The starting design was a 91-residue helical minibinder, set against a largely loop-built surface of an archaeal glycine/sarcosine/betaine reductase complex component A. All structures and binding outcomes described here were computed, and none was measured.

Target sequence: MKLGEKKIIIIGDRDGVHGEEIEDALKRMGYKPVFSCTECFVCTAAGSVDFPNQQKIKELAQTGRPEDFAVLLGVADSEGAEVHARTVTTGDPSYSGVLSGVELHLPVYHMFEPEVKNQVDKSVYDETIGVVEQSLNKKIVDDTIATVRRIREEGSAK

Starting binder sequence: SRQLAYARNLLEAAYRRRYGMSEEEAEAYVERKIREAGITDEDEIARFLIKEADREGATSREAMRVIKELAKAEGMTIWEFMGEIRLAFHQ

Binder helices 4 and 5 made most of the interface. Their A63, M64, I67 and M82 gathered around target F41, while I85, R86 and F89 lay along the target loop containing A45 and A46. Binder D54 and K68 formed salt bridges with target R14 and E79, respectively.

The first mutant, A63L with M64E and R86H, was expected to hurt binding greatly. It could not be placed reliably on the target. Charge beside target F41 or loss of the arginine's salt bridge to target D92 may have mattered, but the effects could not be separated.

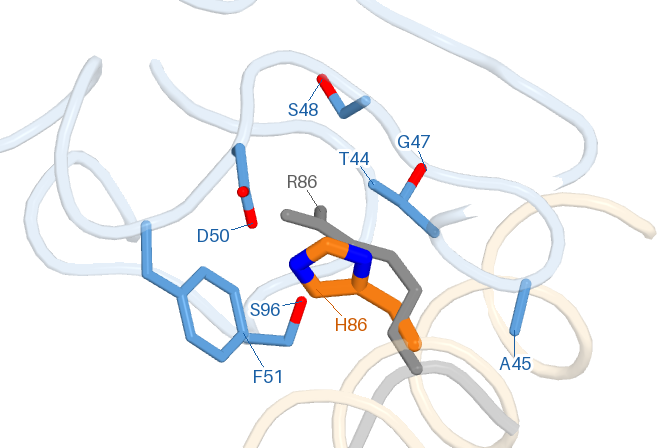
R86H overlaid on the earlier pose near target G47, S48 and F51, with the old side chain gray, the new one orange and target residues blue. Throughout, dashed lines are the polar contacts of just the one model drawn; the text follows the consensus of the predictions, so the two can differ.

W79T with I85A was also expected to hurt badly, and gave no dependable pose. The tryptophan had covered target E82, V83 and P93, and the isoleucine target A45 and A46, so the smaller replacements probably gave up useful packing.

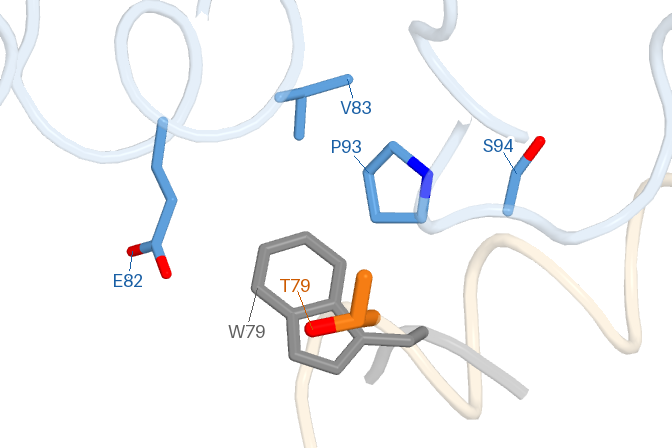
W79T beside target E82, V83 and P93.

Pairing Y6L with D54N was expected to hurt. Binder Y6 had rested on target A45, and a neutral asparagine could not preserve the salt bridge to target R14. Either might have contributed, though the mutant's placement was uncertain.

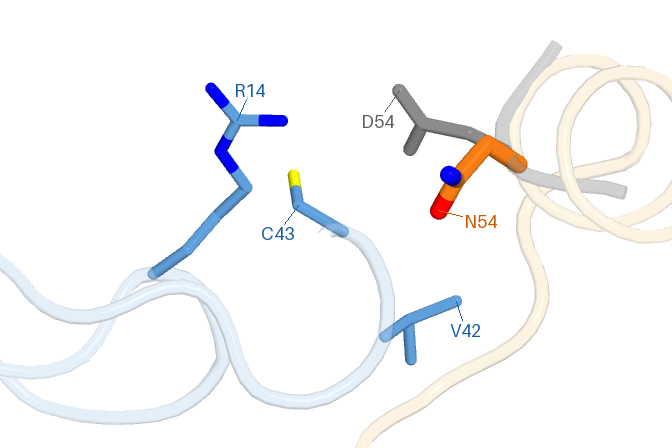
D54N beside target R14, V42 and C43.

On its own, M82R was expected to hurt. Methionine had lain against target F41 and A46, a nonpolar patch that presumably suited a charged side chain poorly. No convincing complex emerged.

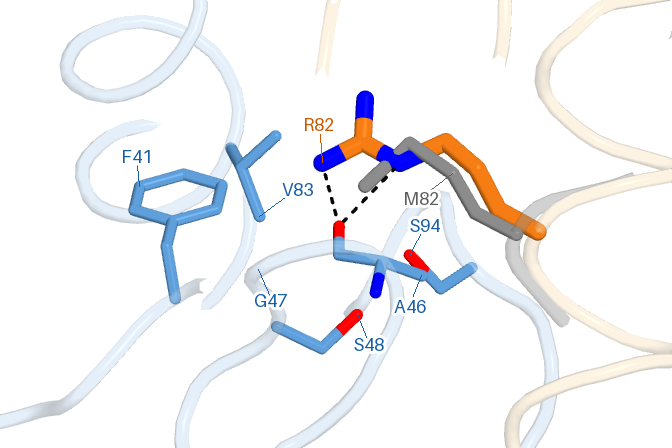
M82R near target F41, A46 and V83.

A mutant carrying A58G, A63E and M64I was expected to hurt severely, and its binding mode was unresolved. The original residues had touched target V42, F41 and E79. A looser loop, a carboxylate near the aromatic ring and a branched side chain at 64 were all possible causes.

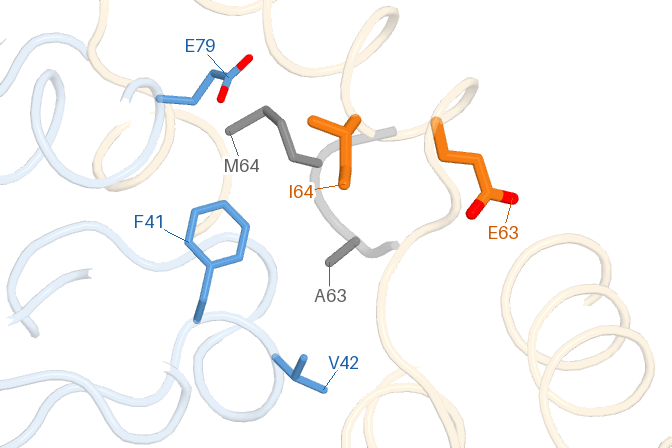
M64I and A63E overlaid on the earlier pose, with target F41, V42 and E79.

M64F alone was expected to help, and became the current lead. Phenylalanine kept methionine's contacts with target F41 and E79 and also reached target G80 and V83, suggesting that a broad ring filled this site better. Binder Y6 gained contact with target A46 as binder M82 lost it.

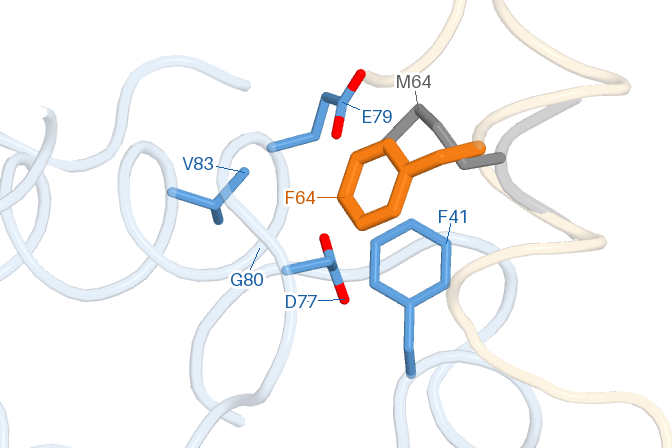
M64F among target F41, E79, G80 and V83.

Adding R61A, A63Q and I67Q to the current lead was expected to hurt. Binder Q63 hydrogen-bonded to the backbone of target F41 and V42, and binder Q67 to that of target A46. However, position 61 let go of target D77, and positions 67 and 82 no longer touched target F41. The new hydrogen bonds apparently did not repay the lost packing.

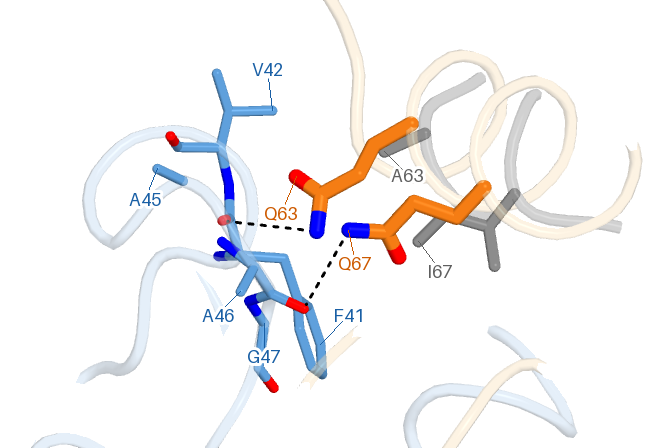
A63Q and I67Q near target F41, V42 and A46.

Together, R61I, A63I and F64M were expected to hurt greatly, leaving no trustworthy pose. This mutant undid the helpful phenylalanine, but it also removed the arginine beside target D77 and added bulk against target F41, so no single cause stood out.

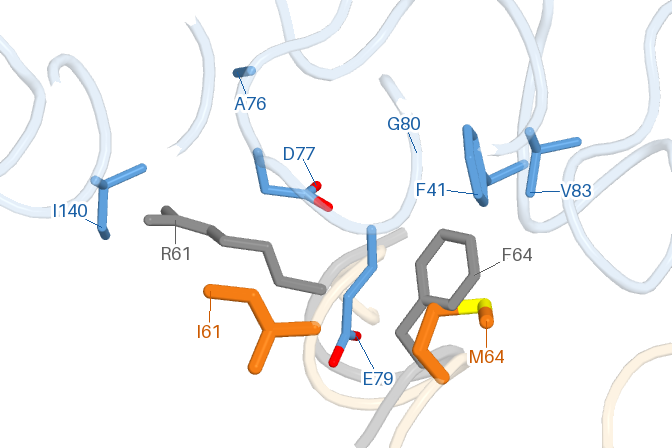
F64M and R61I near target F41, D77 and E79.

The combination of A63E and F89K was expected to hurt sharply. Both put charge where nonpolar side chains had met target F41 and A45, a plausible mismatch, although the complex was too uncertain to show new contacts.

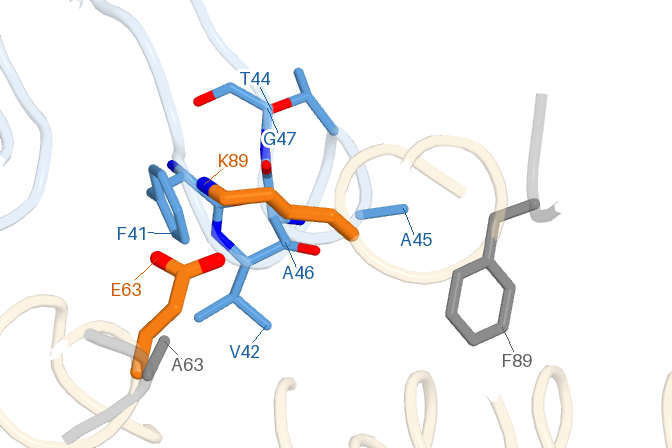
F89K and A63E overlaid on the earlier pose, with target F41, V42 and A45.

R8K, K68H and R86Q were jointly expected to help, and joined M64F in the current lead. Binder H68 replaced the salt bridge to target E79 with a hydrogen bond. The shorter, neutral Q86 exchanged hydrogen bonds to target S48 and V49 for ones to target S94 and S96, and lay against target A46 and G47. Binder position 8 had no lasting target contact in either form. The gain could not be assigned to one mutation.

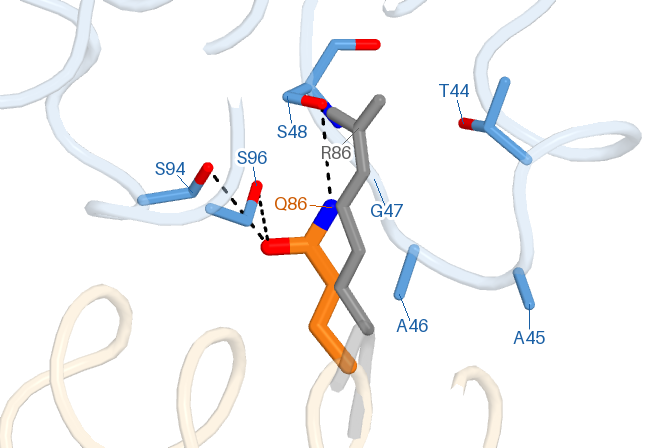
R86Q among target A46, G47, S94 and S96.

Introducing F64M and Q86R was expected to hurt considerably. Methionine kept target F41 and E79 but lost target D77 and G80. Arginine formed a salt bridge with target D50 and a hydrogen bond to the backbone of target A45, giving up those to target S94 and S96. The result agreed with the earlier preference for phenylalanine, without isolating position 86.

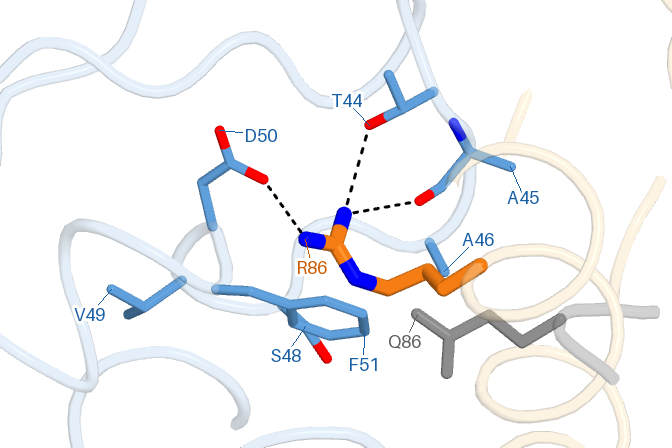
Q86R near target A45, S48, D50 and F51.

Y29E with M82L was expected to help, and both were carried into the current lead. Leucine held target F41 and restored this position's contact with target A46, while binder D54 gained packing against target V42. Binder position 29 had no persistent target contact before or after. A better nonpolar fit at 82 was therefore the more direct explanation, though an effect of E29 on the binder itself remained possible.

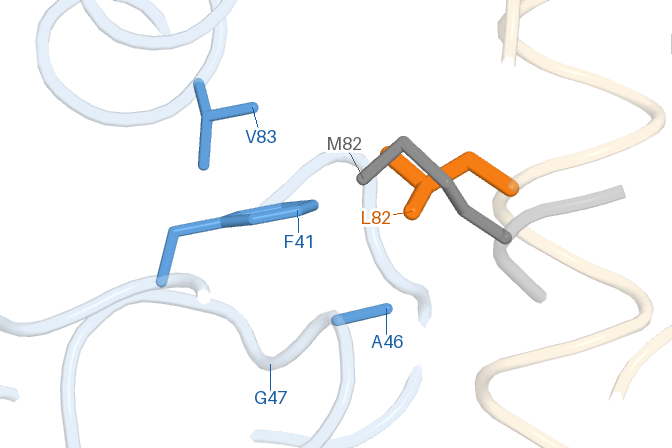
M82L beside target F41, A46 and V83.

The mutations D54K, A58P and Q86H were expected to hurt heavily, and no reliable arrangement was found. Lysine put a like charge opposite target R14, and proline may have distorted the loop whose backbone had hydrogen-bonded to that arginine. Histidine replaced a glutamine that had bonded to the backbone of target A46.

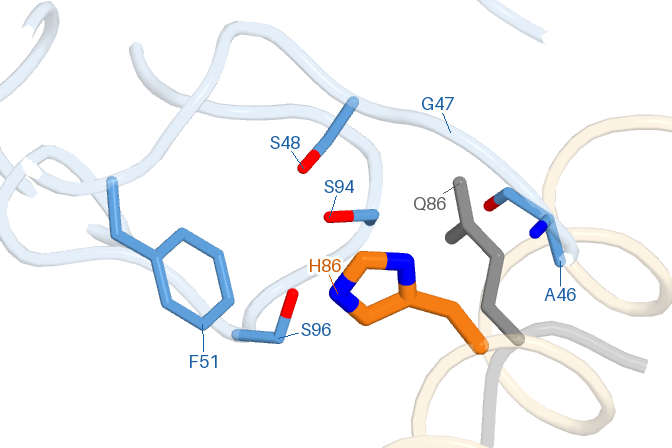
Q86H near target A46, G47 and S94.

I50V combined with L82E was expected to hurt greatly, with the pose left in doubt. Valine shortened a side chain that had touched target A45. Glutamate brought charge to target F41 and A46, probably as unwelcome there as arginine had been.

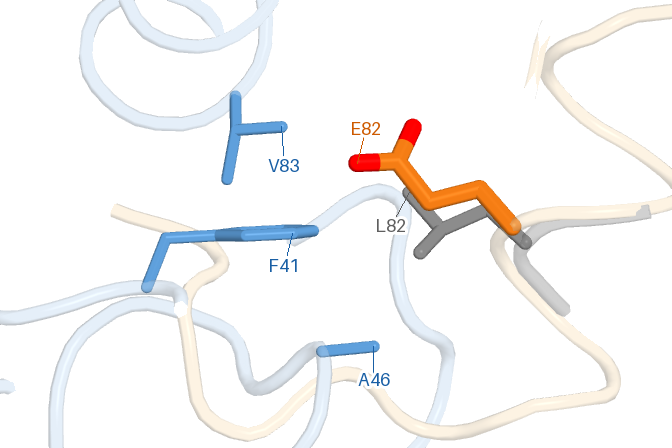
L82E overlaid on the earlier pose, with target F41, A46 and V83.

Making L82Q and F89L together was expected to hurt badly. The binder had no well-defined placement. Even a neutral polar group may have been a poor match for target F41 and A46, but the aromatic ring over target A45 was removed at the same time.

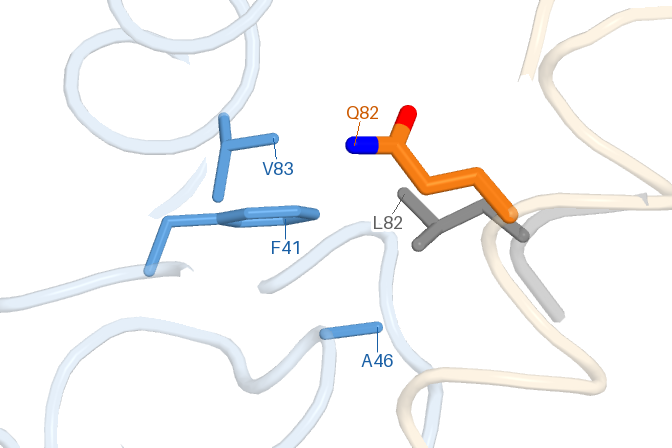
L82Q overlaid on the earlier pose, with target F41, A46 and V83.

By itself, D54I was expected to hurt severely, and yielded no credible pose. Aspartate had paired with target R14 and touched target V42. Isoleucine could offer nonpolar surface but no charge, which suggested that the salt bridge mattered.

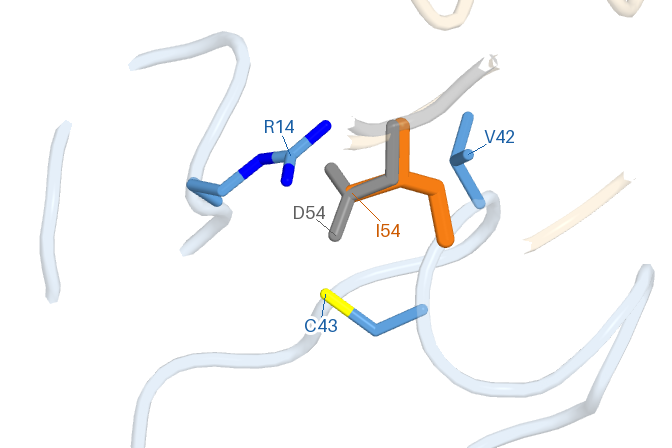
D54I overlaid on the earlier pose, with target R14, V42 and C43.

The best design overall carried R8K, Y29E, M64F, K68H, M82L and R86Q. Together these were expected to help greatly relative to the start, and the interface was predicted with confidence.

Final binder sequence: SRQLAYAKNLLEAAYRRRYGMSEEEAEAEVERKIREAGITDEDEIARFLIKEADREGATSREAFRVIHELAKAEGMTIWEFLGEIQLAFHQ

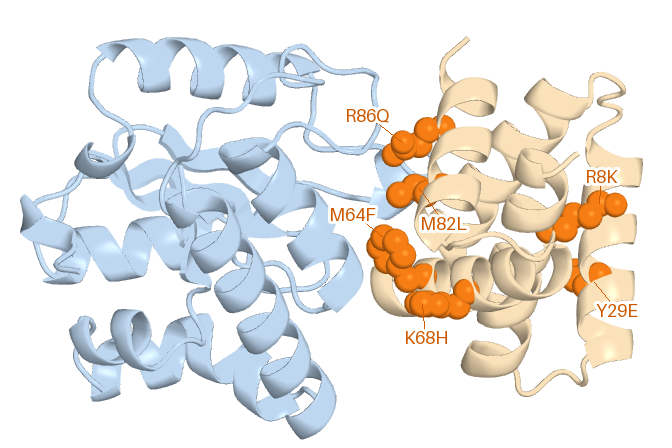
The whole final complex, with the target pale blue, the binder pale orange and side chains that differ from the start as orange spheres.

The predictions favored a nonpolar cluster around target F41, built from binder A63, F64, I67 and L82. An aromatic ring at 64 was the only gain isolated by a single mutation, and leucine at 82 linked the cluster to target A46. Nearby, binder Y6, I50, I85 and F89 covered target A45 and A46, and binder W79 lay on target E79, E82 and V83.

Around this core, the favored design had an acidic D54 facing target R14, S60 and R61 engaging target D15 and D77, and hydrogen-bonding H68 and Q86 meeting target E79 and the A46 backbone. The predictions argued most directly against losing the acid at binder position 54 or placing charge at 82. Enlarging binder A63, shrinking W79, replacing F89 or putting glutamine at 67 or 82 also looked best avoided, although those changes were seen only alongside other mutations.